Redesigning a nanobody against an Alcaligenes exported protein, one swap at a time

The target is an exported protein from Alcaligenes, and the sequence shown may be only one domain of it. The binder is a nanobody, a single antibody domain that meets its target mostly through three loops, CDR1, CDR2 and CDR3. Every structure and every outcome described here was computed by a model; nothing was measured at the bench.

Target sequence: MGGALVPMAQAQYVGPSSQKTFTNVEQVTKNAKDDDPVALRGKLVRKVSNETYVFADETGEIQVEIDDKIFPKEPVDANTTVEIVGEMDKAIVGTSEVDVKAITIVR
Starting nanobody sequence: QVQLQESGGGLVQTGGSLRLSCKASGRTFRVYAMAWSRQAPGKQREFVASISVIFGTAYYSGSVKGRFTVSRDNAKETVYLQMNDLKPEDSAVYYCAAAVGGSDVESLDVYDYWGRGTQVTVSS

Computed backbone of the complex, before any changes:
Amino acid sequence: MGGALVPMAQAQYVGPSSQKTFTNVEQVTKNAKDDDPVALRGKLVRKVSNETYVFADETGEIQVEIDDKIFPKEPVDANTTVEIVGEMDKAIVGTSEVDVKAITIVR
Amino acid sequence: QVQLQESGGGLVQTGGSLRLSCKASGRTFRVYAMAWSRQAPGKQREFVASISVIFGTAYYSGSVKGRFTVSRDNAKETVYLQMNDLKPEDSAVYYCAAAVGGSDVESLDVYDYWGRGTQVTVSS
């Protein structure tokens, strides 16, 4: 029984660094690093302060920042399902949050 | 930075079907939504359908809902528009679009990149 030897030569880096998009709050909380891409589907369950909300899905809650310029013009309440896309903003001090770049009401 | 190429247009009889394709290429990593719009001669460009890239949530104008289906093949970075029960008023140039920011994916204003269009003509 010959072993196939497979030291793949440690390849040179061959492209831009891969960034995994994290798609639920638990993955973001456990694994996302600063600037990692995030896409979440859930609800804005409460407003914390200007442009800051608590987002919840079935796996947890996380703070998100949503610029007023991109916030939906239609009413959004704690029962409205949204999809958000953005980047993780890891805080050295204080609360880490998702910096939202796009938000869409799910109908 | 994002290039969009539509295909699949043509001439079809009333009641017929066509499937449009739009291939996205270039710096597509920030595209969060893709859409179809259309423009008939002498009319304003109008929203037809859109789809979110990650979760696949689809949106339709009232005039096409129930007849058209938007879908996406993530591996090919291609969005499709299946058009059934076509009517003469569906005749238009159909444009693919991609959005990298904003909020209202049913508004054409959020789309940053546009294809060159493909003609659909529905005969009586």

Numbering runs straight along each chain as shown, so the nanobody positions are not those of a standard antibody scheme.

The site on the target is built mainly from strands. One patch holds A39, L40 and R41, another E83, V85 and E87, and a third runs from K101 to I105. Loop residues P72, V106 and R107 lie around them, along with I70 from a helix. The surface is therefore mixed: greasy spots sit beside acids and bases.

In the starting model, CDR1 supplied Y32, which sat against V85 and A102. CDR2 supplied S52 and T57, both hydrogen-bonded to E83, along with I54 on A39 and F55 across A39, L40, R41 and E83. T57 also hydrogen-bonded to R41, and the side chain of Y59 to the backbone of I105. CDR3 supplied G102, paired backbone to backbone with I103, then S103, V105 and E106.

Each trial below was compared with the working design, meaning the best version so far. A swap was carried forward only if it improved on that design.

Trial 1. The first swap was E106->K, in CDR3. In the starting design, the nanobody's E106 formed a salt bridge with the target's R107, pairing a negative side chain with a positive one. Lysine is also long and flexible, but its charge is positive. Predicted affinity decreased sharply, and the model no longer settled on a trustworthy way for the two proteins to dock. Two positive charges facing each other would be expected to repel, which probably contributed. E106 stayed.

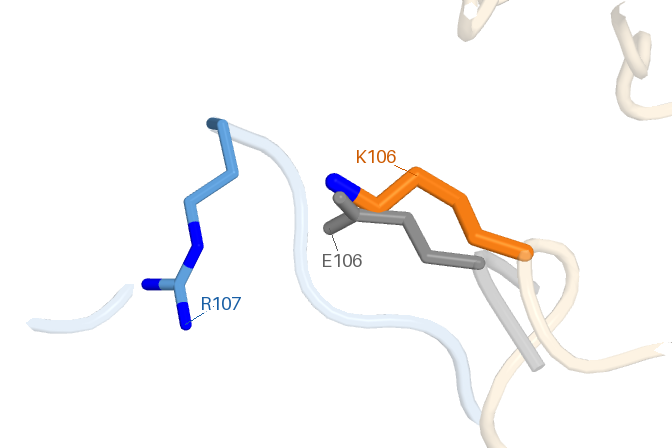
Close-up of E106->K, with the old side chain in gray, the new one in orange and the target's R107 in blue. Throughout, dashed lines are the polar contacts of just the one model drawn; the text counts only contacts that most of the models share.

Trial 2. Next came Y32->F in CDR1. Y32 lay against the target's V85 and A102, both small and greasy. Phenylalanine keeps the aromatic ring and drops only the hydroxyl group. The swap made a better predicted binder, and F32 entered the working design. The new ring rested on the same two residues, so the contacts alone don't account for the gain. A likely reason is that a purely greasy ring suits these neighbors better than one carrying a polar group.

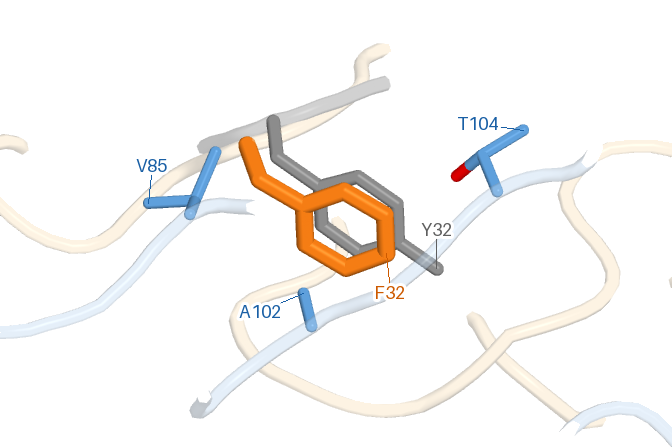
Close-up of Y32->F beside the target's V85, A102 and T104.

Trial 3. With F32 in place, the swap was E106->Q. Glutamine has nearly the same shape as glutamate and can still hydrogen-bond, but it carries no charge. The residue it replaced held the salt bridge to the target's R107. The result was a much poorer predicted binder, again without a docking arrangement the model was sure of. Since size barely changed, the missing negative charge is the likeliest cause. The working design kept E106.

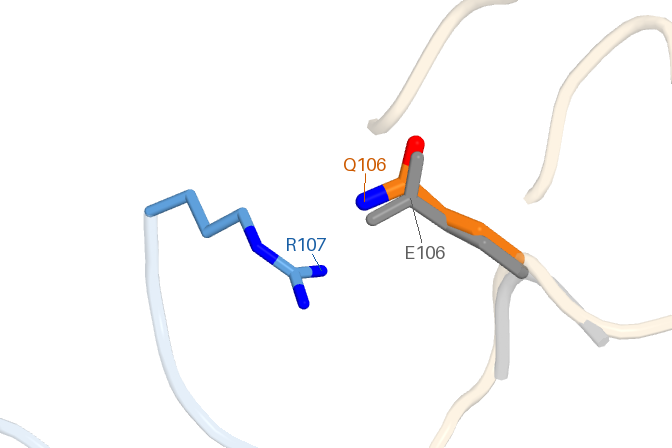
Close-up of E106->Q at the target's R107.

Trial 4. This swap, G101->E, also fell in CDR3. Glycine has no side chain, and G101 made only slight contact with the target's K101 and A102. Glutamate adds a long, negatively charged arm. Predicted affinity increased, and E101 was carried forward. The new side chain reached the target's I70 and lay against it. Nearby, F32 picked up a contact with T104 while Y59 gave up its own. The simplest reading is that a side chain now covers surface that glycine left open, though the shifts around it may also have mattered.

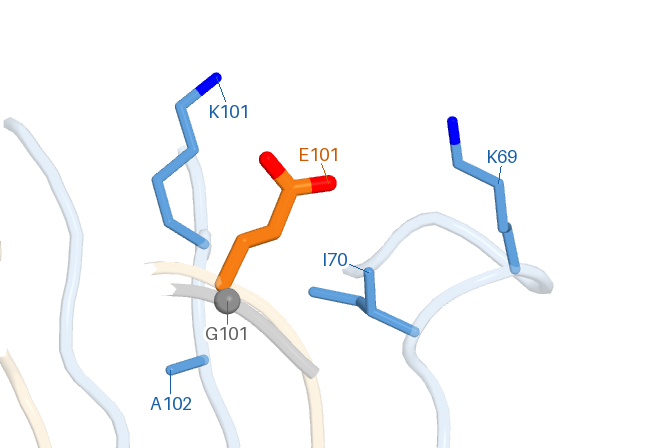
Close-up of G101->E near the target's K69, I70, K101 and A102.

Trial 5. Position 106 was changed once more, this time with E106->M. Methionine is similar in length to glutamate but greasy and uncharged. The glutamate was still paired with the target's R107. Predicted affinity decreased, though less severely than with lysine or glutamine here. The methionine made only faint contact with R107. A greasy side chain can't replace the charge pairing, which probably explains the loss, and E106 remained.

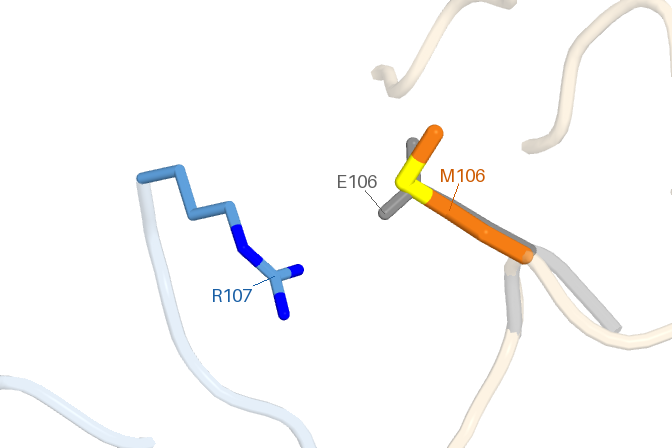
Close-up of E106->M at the target's R107.

Trial 6. The swap was T57->V in CDR2. Threonine and valine are almost the same size and shape, but valine has a methyl group where threonine has its hydroxyl. In the working design, T57 hydrogen-bonded to the target's E83. The valine version was a poorer predicted binder. It lost that hydrogen bond and rested against V106 instead. The new greasy contact apparently did not make up for leaving the acid without its partner. T57 was retained.

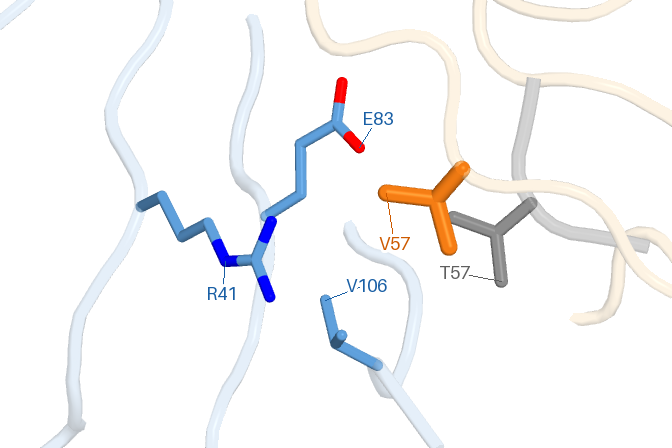
Close-up of T57->V near the target's R41, E83 and V106.

Trial 7. Here F32->Y put the starting tyrosine back into CDR1, now alongside E101. By this stage F32 was touching the target's T104 as well as V85 and A102. The predicted affinity dropped a long way. Y32 kept V85 and A102 but lost T104, which Y59 contacted instead, and E101 came away from I70. This agrees with Trial 2: the added hydroxyl seems a poor fit for this spot. Phenylalanine stayed.

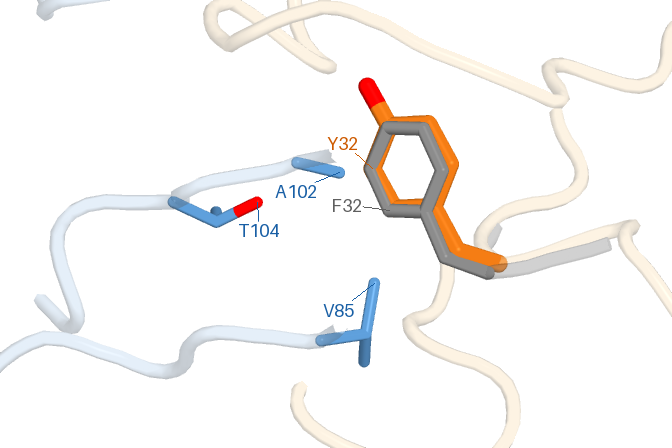
Close-up of F32->Y beside the target's V85, A102 and T104.

Trial 8. The swap F55->E changed the broadest side-chain contact in CDR2. F55 spread over the target's A39, L40 and R41 and also touched E83. Glutamate is smaller, flexible and negatively charged. It proved a far poorer predicted binder, and no reliable docked arrangement came out of the model. Losing the aromatic surface is a likely cause, and placing an acid close to the target's own E83 may have added to the harm. F55 was kept.

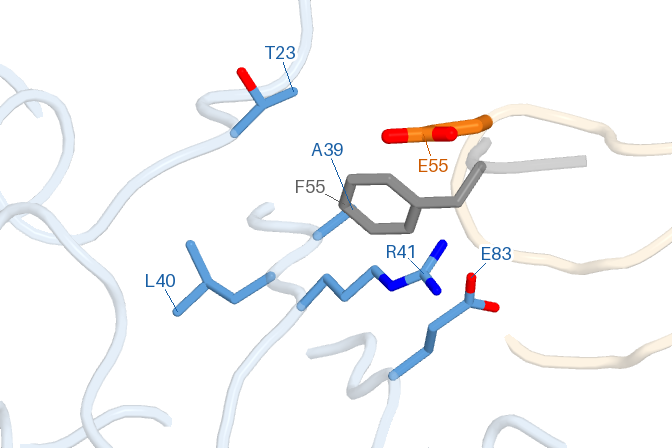
Close-up of F55->E near the target's T23, A39, L40, R41 and E83.

Trial 9. In CDR3, the swap was S103->G. The side chain of S103 hydrogen-bonded to the backbone of the target's I70, and the residue also sat against P72 and I103. Glycine removes the hydroxyl and leaves the loop freer to move. Predicted affinity fell heavily, with the docked position left uncertain. The lost hydrogen bond offers a reasonable explanation, though added flexibility can't be separated from it. The serine remained.

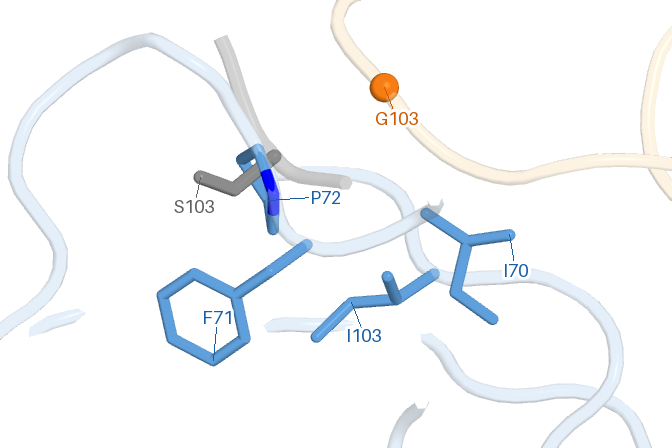
Close-up of S103->G near the target's I70, F71, P72 and I103.

Trial 10. The swap R30->H took place in CDR1, where the working design had a salt bridge between R30 and the target's E87. Histidine is shorter and is often uncharged near neutral pH. The prediction was essentially unchanged, so the arginine stayed by default. H30 only grazed E87, yet losing the salt bridge had no clear cost. Perhaps this charge pair contributes little to the predicted binding.

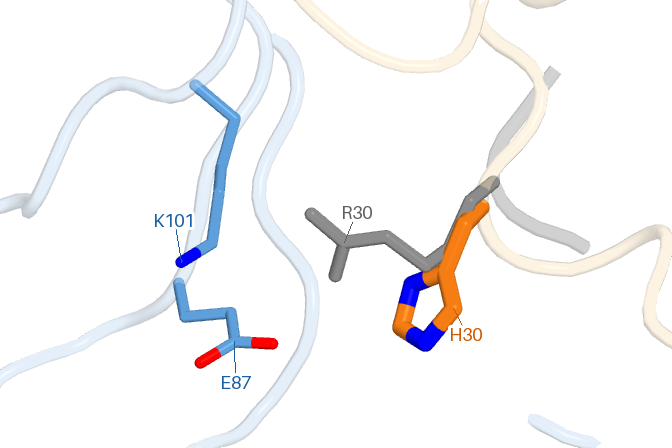
Close-up of R30->H near the target's E87 and K101.

Trial 11. Position 55 changed again with F55->S. Serine is small and polar but, unlike the earlier glutamate, carries no charge. The phenylalanine still covered A39, L40, R41 and E83 on the target. Serine gave a drastically poorer predicted binder, and the model could not place the complex with confidence. Because a neutral residue also failed in the prediction, repulsion from E83 can't be the whole story for this position. Loss of the broad aromatic surface fits both results. F55 stayed.

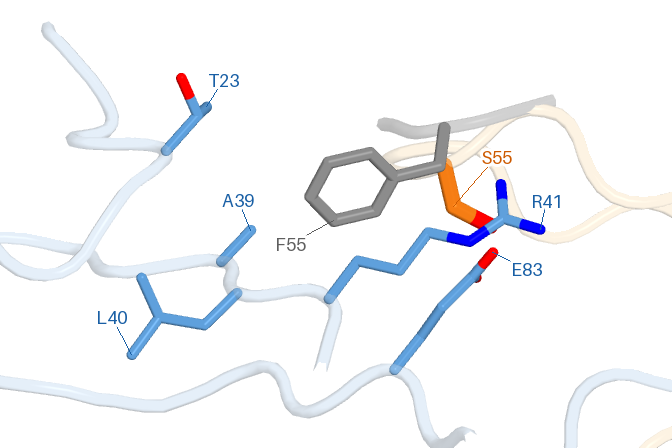
Close-up of F55->S, laid onto the earlier design's pose, near the target's T23, A39, L40, R41 and E83.

Trial 12. In CDR2, the swap was S52->T. S52 hydrogen-bonded to the target's E83, and threonine keeps the hydroxyl while adding one methyl group. This was a better predicted binder, so T52 joined F32 and E101 in the working design. The hydrogen bond to E83 was still there, and no new contact appeared to explain the improvement. The extra methyl may fill a little space or steady the loop, but that is only a guess.

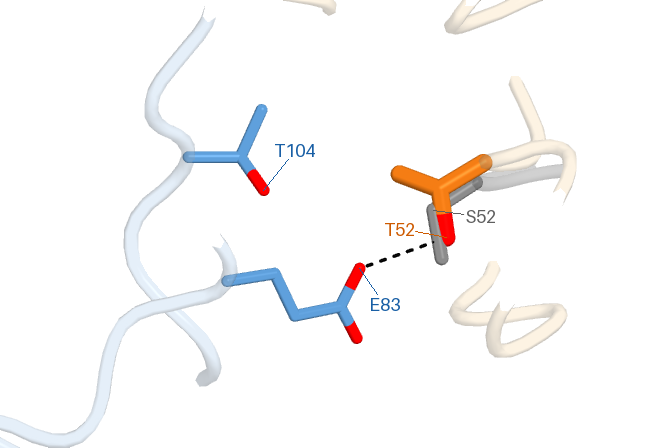
Close-up of S52->T near the target's E83 and T104.

Trial 13. F32->Y was tested again, this time with T52 present. The phenylalanine touched V85, A102 and T104 on the target. Predicted affinity decreased, though not as steeply as in Trial 7. Tyrosine held on to V85 and A102 but lost T104. The direction matched the earlier comparisons at this position, again suggesting that the hydroxyl is unwelcome here. F32 was kept.

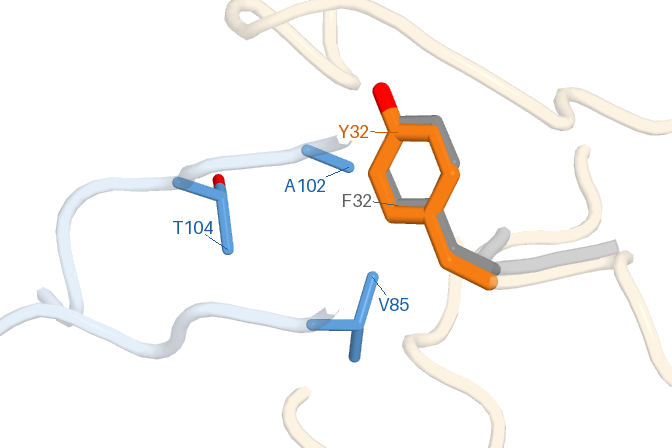
Close-up of F32->Y, with T52 present, beside the target's V85, A102 and T104.

Trial 14. The swap V105->Q was in CDR3. V105 is compact and greasy, and it rested on the target's T104. Glutamine is longer and polar, able to hydrogen-bond. The outcome was a much poorer predicted binder, even though Q105 did hydrogen-bond to T104 and Y59 gained a contact with R107. The extra contacts evidently did not compensate. Burying a polar side chain where a greasy one had sat may carry a cost that a contact list doesn't show. V105 stayed.

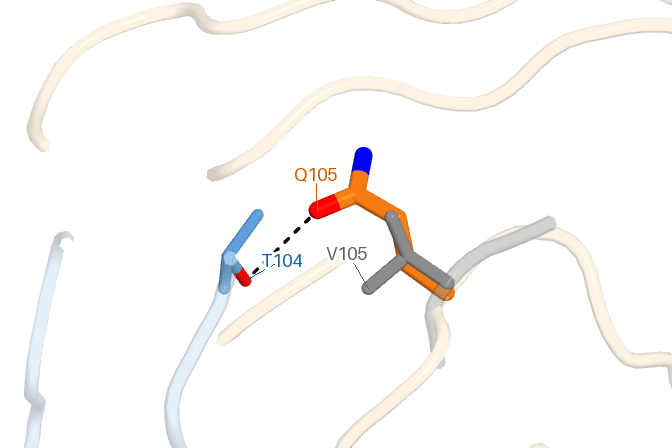
Close-up of V105->Q at the target's T104.

Trial 15. E106->K returned, now in the design carrying F32, E101 and T52. As before, the glutamate was paired with the target's R107. Predicted affinity decreased, though less than when this swap was made in the starting design. The lysine found no lasting contact on the target. Like charges at this point remain the most plausible reason, and E106 was retained.

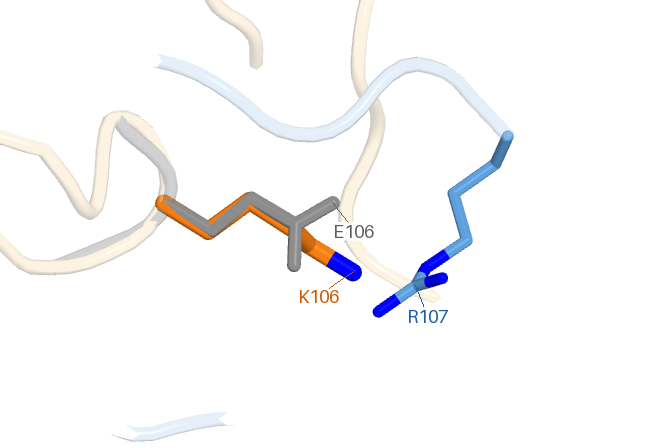
Close-up of E106->K, in the design with F32, E101 and T52, at the target's R107.

Trial 16. The swap V105->G took away the side chain that rested on the target's T104. Predicted affinity fell by a wide margin. G105 made no lasting contact, and the damage spread: Y59 lost its hydrogen bond to the backbone of I105, and E106 lost its salt bridge with R107. New contacts from T52, T57 and Y59 did not make up the difference. Glycine's flexibility may have let the loop shift, which would fit these wider losses. V105 remained.

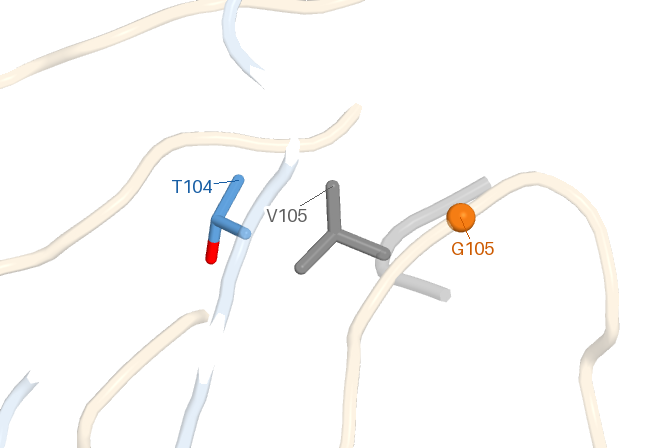
Close-up of V105->G at the target's T104.

Trial 17. The swap was S103->D. The serine's side chain hydrogen-bonded to the backbone of I70, and the residue sat against P72 and I103. Aspartate is somewhat larger and negatively charged. It was a far poorer predicted binder, despite a new salt bridge with the target's K73. That gain came with the loss of the serine's hydrogen bond, of one backbone pairing between G102 and the target's K101, and of V105's contact with T104. The bulkier, charged group probably disturbed a closely fitted stretch of loop. S103 stayed.

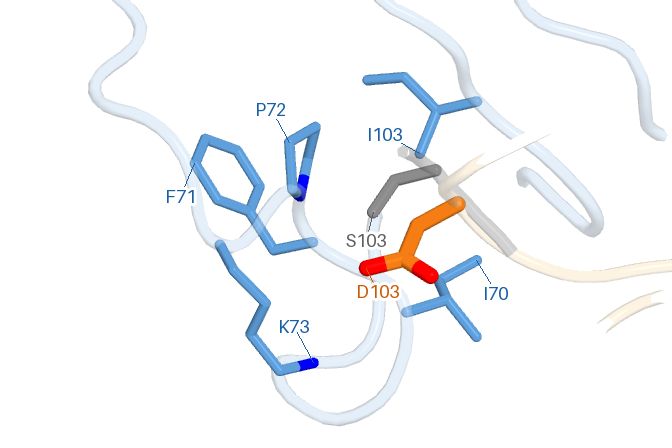
Close-up of S103->D near the target's I70, F71, P72, K73 and I103.

The best design overall was therefore the one carrying Y32->F/S52->T/G101->E. Its predicted affinity was far higher than the starting design's, and the model was confident in its interface.

Final nanobody sequence: QVQLQESGGGLVQTGGSLRLSCKASGRTFRVFAMAWSRQAPGKQREFVASITVIFGTAYYSGSVKGRFTVSRDNAKETVYLQMNDLKPEDSAVYYCAAAVEGSDVESLDVYDYWGRGTQVTVSS

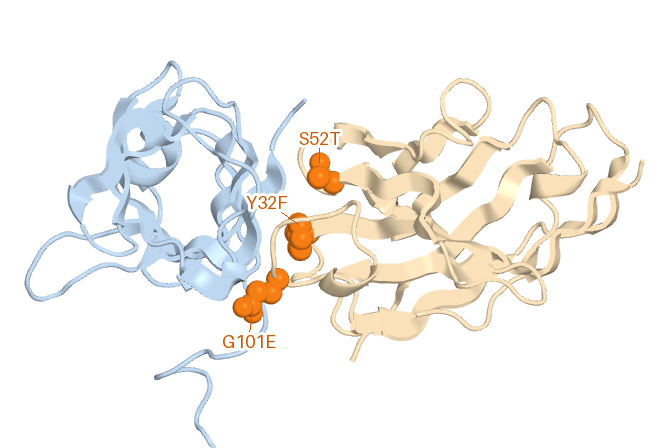
The whole final complex, with the target in pale blue, the nanobody in pale orange and the side chains that differ from the start as orange spheres.

What does this target want from a binder? The predictions favor a greasy aromatic ring at position 32, against V85, A102 and T104, and phenylalanine outdid tyrosine in every comparison. They also favor phenylalanine at 55, spread over A39, L40, R41 and E83; neither an acid nor a small polar residue could stand in for it. The target's E83 is best met by hydroxyls, with threonine at both 52 and 57, although the reason threonine surpassed serine at 52 is unclear.

In CDR3, position 106 calls for a negative charge to face R107. Lysine, glutamine and methionine all did worse in the predictions. Position 105 favors a compact greasy side chain on T104, and position 103 a small one with a hydroxyl that can reach the backbone of I70. Glutamate at 101 was favored over glycine, perhaps because it covers I70. Position 30 looks more tolerant, since histidine did about as well as arginine.

The things to avoid follow from this: positive or neutral residues facing R107, polar replacements for the greasy contacts, and glycine at 103 or 105. A new hydrogen bond or salt bridge is no guarantee of improvement either. Q105 and D103 each gained one, and both were much poorer predicted binders.